# A helical minibinder against a clostridial exonuclease domain

## The starting interface

The starting design was a 93-residue helical minibinder that laid its second helix across an exonuclease domain-containing protein from Clostridia.

Target sequence, possibly a single domain of the protein: MDTIILDMEWNQPFSKKRMVKSPVCLTGEIIQIGVVKLDKNYCIVDTFKIMITPQYYTKMHKKVSDLTKITTEELQYGFSFPAALKYFRAWCGKEFIFLTWGTDDITTLHANLELHGLDSAWIPESYDIQPIFDEQITKEKRQVSLSDAAKK

Starting binder: SSRRRRARSLSSRLGLPRWELVAPLFYARLIMMEWKAVDRVRDPAARRRVRRAGRRLVREAQRLSERYNSASPDQRARILGQFLDLFAEFARL

The two are predicted to dock like this:
């Protein structure tokens, strides 16, 4: 069984009035998937990254572009979401779990799959690792700002 | 998902106690931070410097992760401190 660290970027609507609400309330439209695969010894065995051209939020929101440095022009060179997911799923393989920082990545992935009418049953057990870090930081004598680093 | 009855804990799913997971998870997080830091720099010379520095930190994190599970309790506390120092160093890139 492989462990896959998942981190995505998504664009957002300019306002609530511009938010897609059917078939799903689309708070974020995925524009990049980044993943690292770890073996049973937690060594890196592969990485994968793919850009995705959004269908609805086609111009970068300023907050997102400031954070990610992804430009509206760069979005034009991405794959469609269905094509990107085909490549991503093939890369993941058959037996794996997802680890994420927070729960938004998995929630956003489900929403984008539903938006495109794509099956989500392939999504494995997924775990938010931030509480694990928070627990261990409490046990460590030194204070640490891992939560701040996660927000960067 | 809301359709799940009960999910296995990460420890149960991996067959590892929670303390053994900490170092691999720190290592994995640093990999993600390295990607983001490099992607955010557009100047070619600055990007090469950030990539080089980030790769050094990731290699050090990998070595710490490999030693963590066989380490004594005192050594594990020290290794966690070294991971935290790497996080701080990387945030300054």
């Amino acid at each position: 069984m492989d462990t896959i660290i998942l981190d995505m970027e998504w664009n957002q609507p300019f306002s609530k009035k511009r938010m897609v609400k059917s078939p799903v309330c689309l708070t974020g439209e995925i524009i990049q998937i980044g993943v690292v695969k770890l073996d049973k010894n937690y060594c890196i065995v592969d990485t994968f990254k793919i850009m995705i051209t959004p269908q609805y939020y086609t111009k970068m929101h300023k907050k997102v572009s400031d954070l990610t440095k992804i430009t509206t022009e760069e979005l034009q060179y991405g794959f469609s979401f269905p094509a990107a997911l085909k490549y991503f799923r093939a890369w993941c393989g058959k037996e794996f779990i997802f680890l994420t920082w927070g729960t938004d990545d998995i929630t956003t992935l489900h929403a984008n799959l539903e938006l495109h009418g794509l099956d989500s049953a392939w999504i494995p057990e997924s775990y938010d690792i931030q509480p694990i870090f928070d627990e261990q930081i409490t046990k460590e004598k030194r204070q640490v700002s891992l939560s701040d680093a996660a927000k960067k | 998902s809301s359709r799940r009855r009960r999910a296995r804990s990460l420890s149960s799913r991996l067959g590892l106690p929670r303390w053994e997971l900490v170092a691999p998870l720190f290592y994995a997080r640093l990999i993600m931070m390295e990607w983001k830091a490099v992607d955010r720099v557009r100047d070619p010379a600055a990007r090469r410097r950030v990539r080089r520095a980030g790769r050094r930190l990731v290699r050090e994190a990998q070595r710490l992760s490999e030693r963590y599970n066989s380490a004594s309790p005192d050594q594990r506390a020290r290794i966690l401190g070294q991971f935290l120092d790497l996080f701080a160093e990387f945030a300054r890139l």

All structures and binding effects described here, however plausible, were computed rather than measured.

Along binder helix 2, Leu25, Phe26, Ile31, Met32 and Trp35 covered a largely hydrophobic surface, while Lys36, Asp39 and the adjoining Arg42 formed salt bridges. Helices 1 and 4 supplied flanking contacts. Each mutant was made from, and compared with, the best design so far, called the incumbent. Residues belong to the binder unless assigned to the target.

## Helix 2 and its flanking contacts

Asp39Glu/Leu80Ala altered the salt-bridge partner of target Lys49 and a leucine resting against target Glu140. The pair was predicted to destabilize the complex and was dropped. No reliable pose emerged, so neither the longer acid nor the smaller hydrophobic side chain could be singled out.

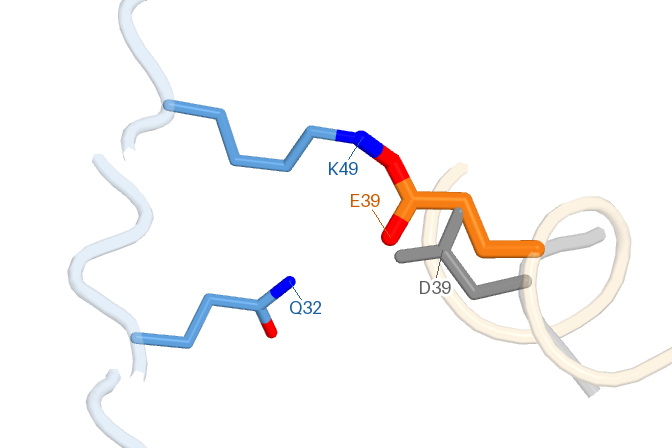
Asp39Glu, with the old side chain in gray, the new one in orange and target Gln32 and Lys49 in blue. In every panel, a dashed line is a polar contact in that particular model; the text follows the consensus of the predictions, so the two can differ.

Leu25Val shortened a side chain lying against target Ile129, Ile132 and Phe133. Predicted stability was essentially unchanged, and the incumbent stayed. Valine reached only target Ile129, but contacts gained elsewhere, including Leu80 with target Ile137, may have compensated.

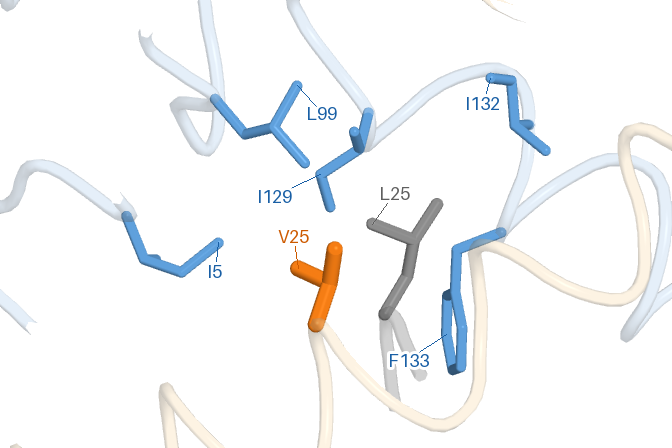
Leu25Val among target Ile129, Ile132 and Phe133.

Arg18, which paired with target Glu135, was exchanged in Arg18Lys. The swap was predicted to be neutral and was not retained. Lysine, also positively charged, formed the same salt bridge.

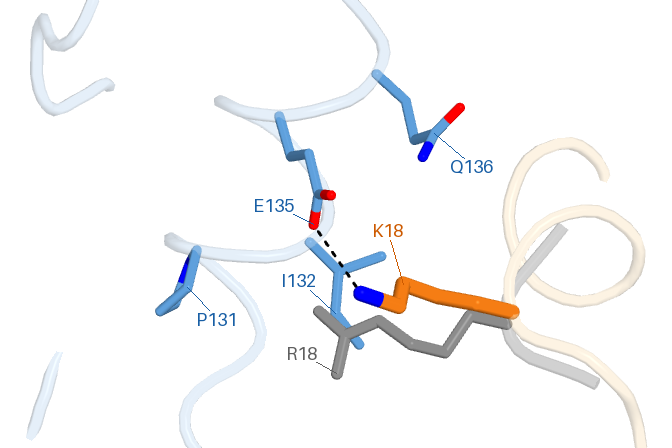
Arg18Lys near target Ile132, Glu135 and Gln136.

Arg42Leu/Ala77Leu replaced the partner of target Glu74 and an alanine that grazed target Glu140. A large predicted destabilization ruled it out, and the binder could not be placed reliably. Leucine cannot form a salt bridge, and extra bulk at position 77 may have crowded the target.

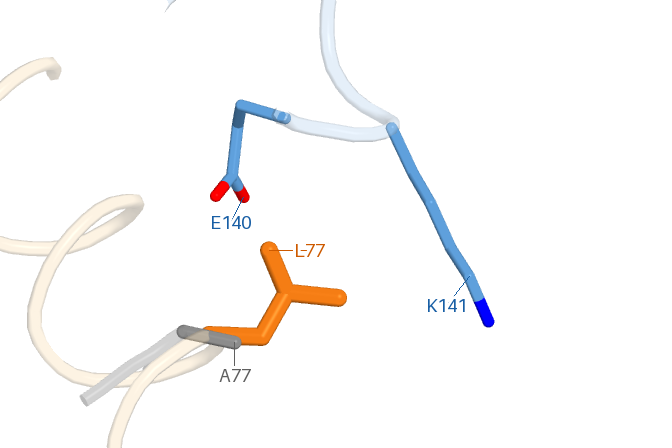
Ala77Leu laid onto the incumbent's pose, beside target Glu140 and Lys141.

In Arg8Gln/Ala28Glu, the original arginine made a backbone hydrogen bond to target Tyr127, and the alanine sat against target Ile5. This mutant was predicted to destabilize the complex severely and was discarded. It gave no dependable pose. Burying a carboxylate against hydrophobic strand residues was a plausible cause, although the swaps were not separated.

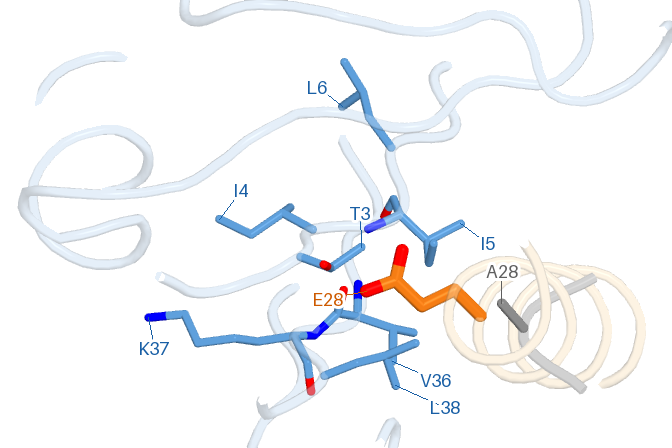
Ala28Glu superimposed on the incumbent's pose, near target Ile5, Val36 and Leu38.

Phe26Tyr/Arg42Lys changed a ring touching target Phe133 and Leu146, along with the arginine bridging to target Glu74. Together the swaps were predicted to stabilize the complex, and the mutant became the incumbent. Tyr26 still met target Phe133, Lys42 preserved the bridge, and Met32 gained contact with target Val35. These modest differences did not clearly explain the gain.

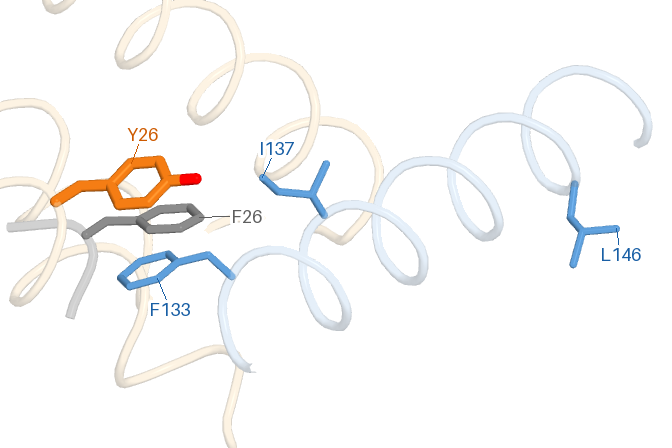
Phe26Tyr beside target Phe133, Ile137 and Leu146.

## The charged end and the middle of helix 2

Arg40Tyr replaced a residue that hydrogen-bonded to the backbone of target Leu67 and leaned on target Lys69. The complex was predicted to be destabilized, so arginine stayed. Tyrosine kept the packing but not the hydrogen bond, suggesting that a flexible, positive donor suited this site better than a rigid ring.

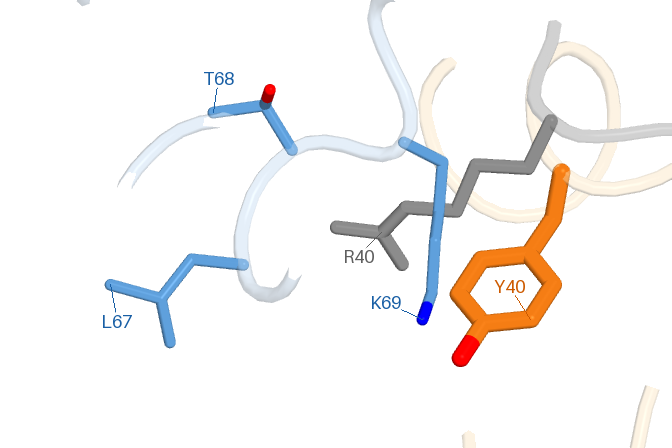
Arg40Tyr beside target Leu67, Thr68 and Lys69.

Arg3Gln/Ala28Leu changed an arginine with no steady partner and an alanine now just brushing target Ile5, Val36 and Ile44. It was predicted to destabilize the complex and was set aside. Gln3 reached target Pro131 and Leu28 met target Ile5 and Leu99, but the binder shifted, and Met32 lost target Asp7 and Val35. The larger residue at position 28 may have displaced the helix.

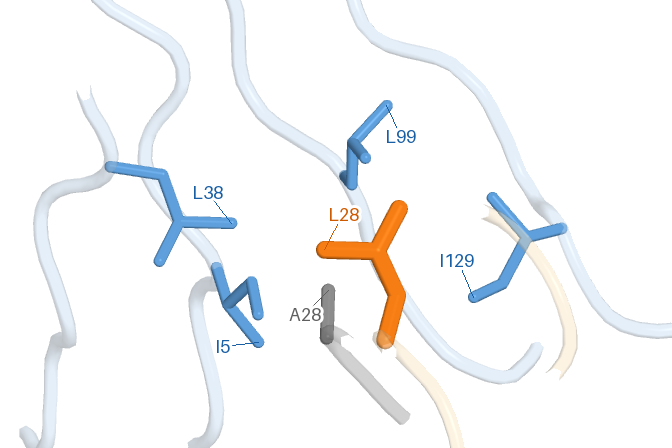
Ala28Leu near target Ile5 and Leu99, with the old binder laid onto the new pose.

Lys36Gly/Lys42Glu exchanged two lysines, the first paired with target Asp7 and Glu9 and the second with target Glu74. Strong destabilization was predicted, and the incumbent stood. No trustworthy pose was found. Lost salt bridges, repulsion between acids and glycine's tendency to loosen helices could all have contributed.

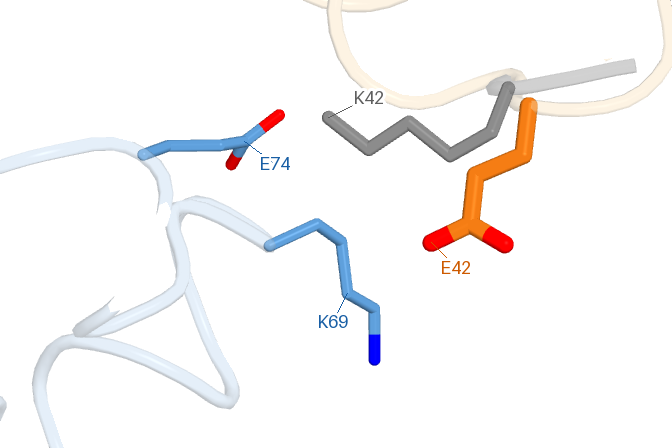
Lys42Glu laid onto the incumbent's pose, near target Lys69 and Glu74.

On flanking helix 4, Ala77Gly removed a methyl group that now rested on target Glu140 and Val144. Predicted stability hardly moved, and alanine was kept. Glycine only skimmed target Glu140, implying that the original packing contributed little.

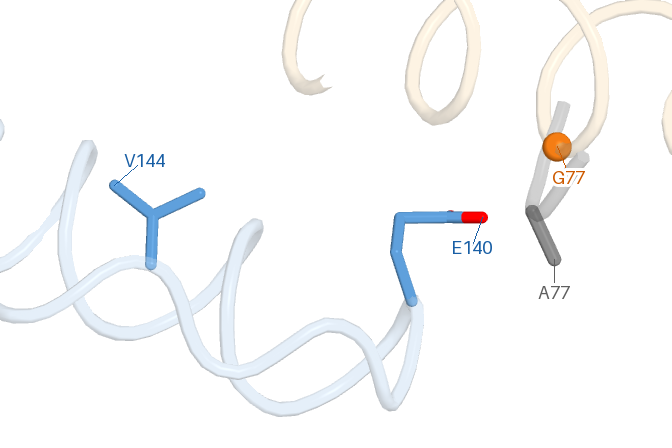
Ala77Gly beside target Glu140 and Val144.

Tyr26Val/Arg40Trp altered the ring on target Phe133 and the arginine engaging target Leu67 and Lys69. The combination was predicted to destabilize the complex greatly and was not kept. Without a reliable pose the cause remained uncertain, but valine offers less packing surface, and tryptophan may have fitted position 40 poorly, as tyrosine appeared to.

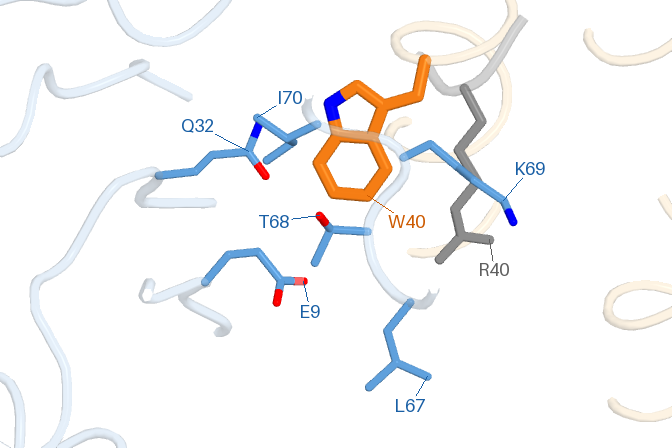
Arg40Trp near target Leu67, Thr68 and Lys69.

Tyr27Glu put an acid in place of a ring lying on target Ile44. This single swap was predicted to stabilize the complex and was carried forward. Glu27 still touched target Ile44, and Pro24 gained target Leu38, whereas Trp35 lost target Val35 and Val36 and Arg40 lost its hydrogen bond. The helix may have settled more favorably, but the contacts alone did not account for the result.

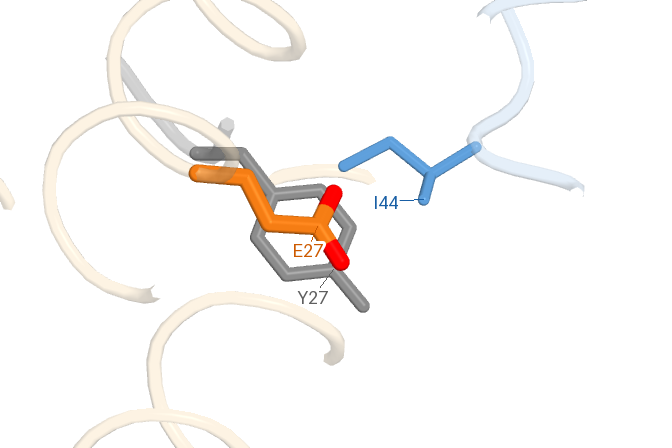
Tyr27Glu beside target Ile44.

Ala7Leu/Met32Leu changed an alanine without lasting contacts and a methionine spanning target Ile5, Asp7, Val35 and Val36. The prediction was destabilization, which left the incumbent in place. Leu7 found target Ile132, while Leu32 touched only target Gly34 and Val36. Branched leucine probably lacked methionine's reach across the strands, though its effect was not isolated.

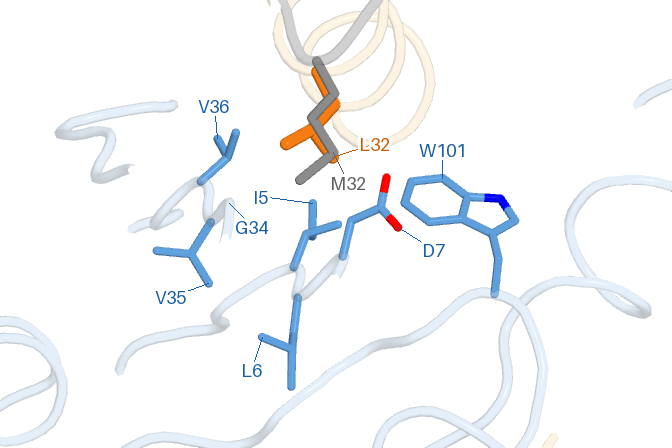
Met32Leu over target Ile5, Asp7, Gly34, Val35 and Val36.

## Contacts with the target's loops and strands

Glu20Leu/Asn69Arg involved two residues that had no steady contact with the target. The mutant was predicted to stabilize the complex and took over as incumbent. Leu20 lay against target Tyr42, and Arg69, on helix 3, hydrogen-bonded to the backbone of target Asn41. Either or both may have helped by extending the interface over this loop.

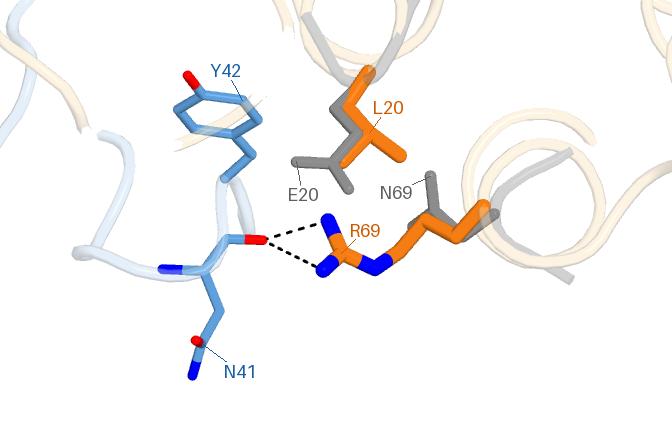
Glu20Leu/Asn69Arg beside target Asn41 and Tyr42.

Arg18Glu reversed the charge of a residue touching target Ile132 and paired with target Glu135. No appreciable change in stability was predicted, and arginine remained. Glutamate kept the packing without the salt bridge, which therefore seemed dispensable.

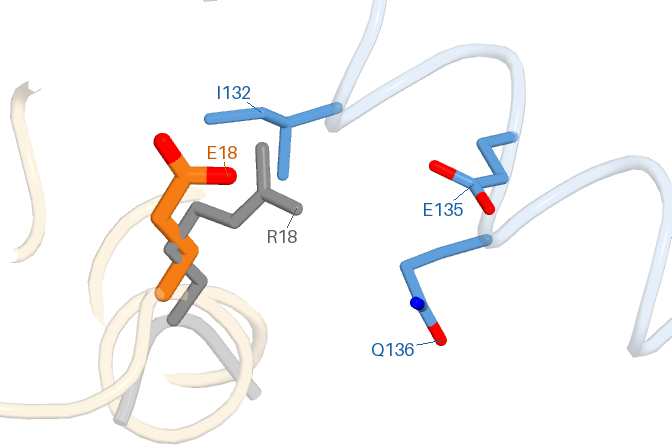
Arg18Glu near target Ile132, Glu135 and Gln136.

Lys36Glu/Lys42Tyr replaced the partner of target Asp7 and Glu9 and a lysine that engaged target Glu74 and the backbone of target Lys69. These swaps were predicted to destabilize the complex and were rejected. Glu36 lay close to the first two acids, and Tyr42 made only glancing contacts. A new bridge from Arg29 to target Asp7 apparently could not offset the repulsion and lost pairing.

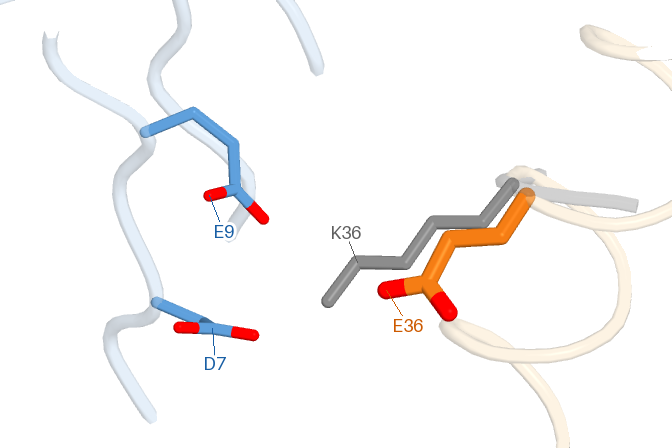
Lys36Glu facing target Asp7 and Glu9.

Leu16Ile/Pro24Ser changed two residues resting on target Tyr42, with the proline also touching target Leu38. The complex was predicted to be about as stable as before, so neither swap was adopted. Both new residues preserved that packing, and Ser24 hydrogen-bonded to the backbone of target Tyr42. Losses elsewhere, including the bridge from Arg13 to target Glu125, may have balanced the gains.

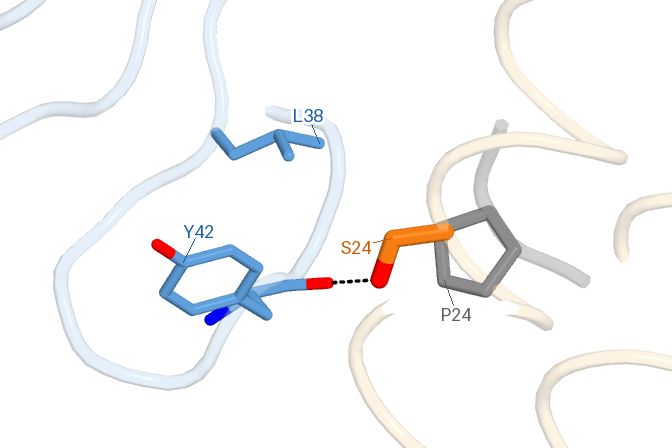
Pro24Ser beside target Leu38 and Tyr42.

Arg18Leu/Met32Val altered the arginine at target Ile132 and Glu135 and the methionine over target Ile5, Asp7 and Val35. Destabilization was predicted, and the incumbent was retained. Leu18 still met target Ile132, but Val32 scarcely reached target Asp7. Because position 18 had tolerated even charge reversal, lost packing at position 32 was the likelier cause.

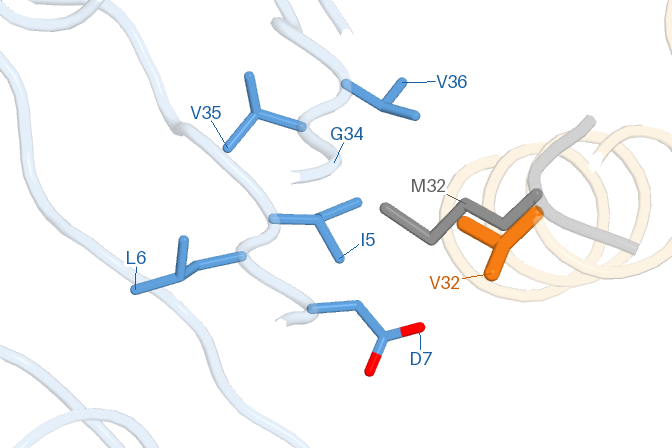
Met32Val over target Ile5, Asp7 and Val35.

## What the target wants from a binder

The best design carried Glu20Leu/Phe26Tyr/Tyr27Glu/Arg42Lys/Asn69Arg and was predicted to form a far more stable complex than the starting design, with a confidently modelled interface.

Final binder: SSRRRRARSLSSRLGLPRWLLVAPLYEARLIMMEWKAVDRVKDPAARRRVRRAGRRLVREAQRLSERYRSASPDQRARILGQFLDLFAEFARL

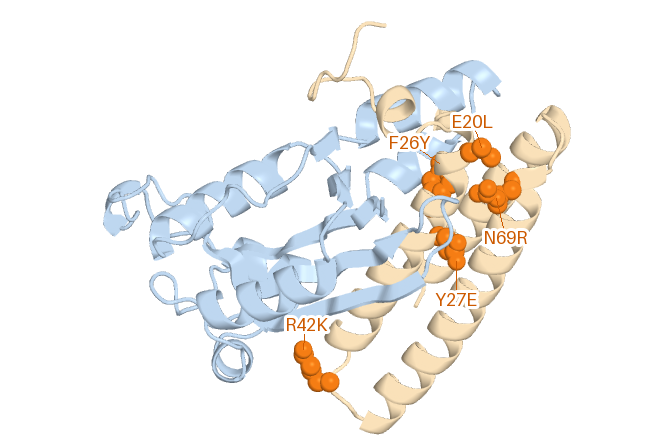
The final complex, with the target in pale blue, the binder in pale orange and side chains that differ from the start as orange spheres.

The predictions favored a helix with a closely fitted hydrophobic middle: a small residue at binder position 28, a long, flexible methionine at 32 over the target's strands, and an aromatic ring at 26 against target Phe133. At its far end they favored positive side chains at 36 and 42, facing target Asp7, Glu9 and Glu74, and arginine at 40. Glutamate was preferred to tyrosine at 27, and Leu20 with Arg69 was favored at the target loop bearing Asn41 and Tyr42. Leu10, Arg13, Leu14 and Trp35 also carried the modelled interface but were never varied, while position 18 accepted either charge.

The predictions argued against bulk or charge at 28, shorter branched residues at 32, aromatic rings at 40, and loss of positive charge at 36 or 42. Most of these preferences were inferred from paired swaps; only those for glutamate over tyrosine at 27 and arginine over tyrosine at 40 were isolated.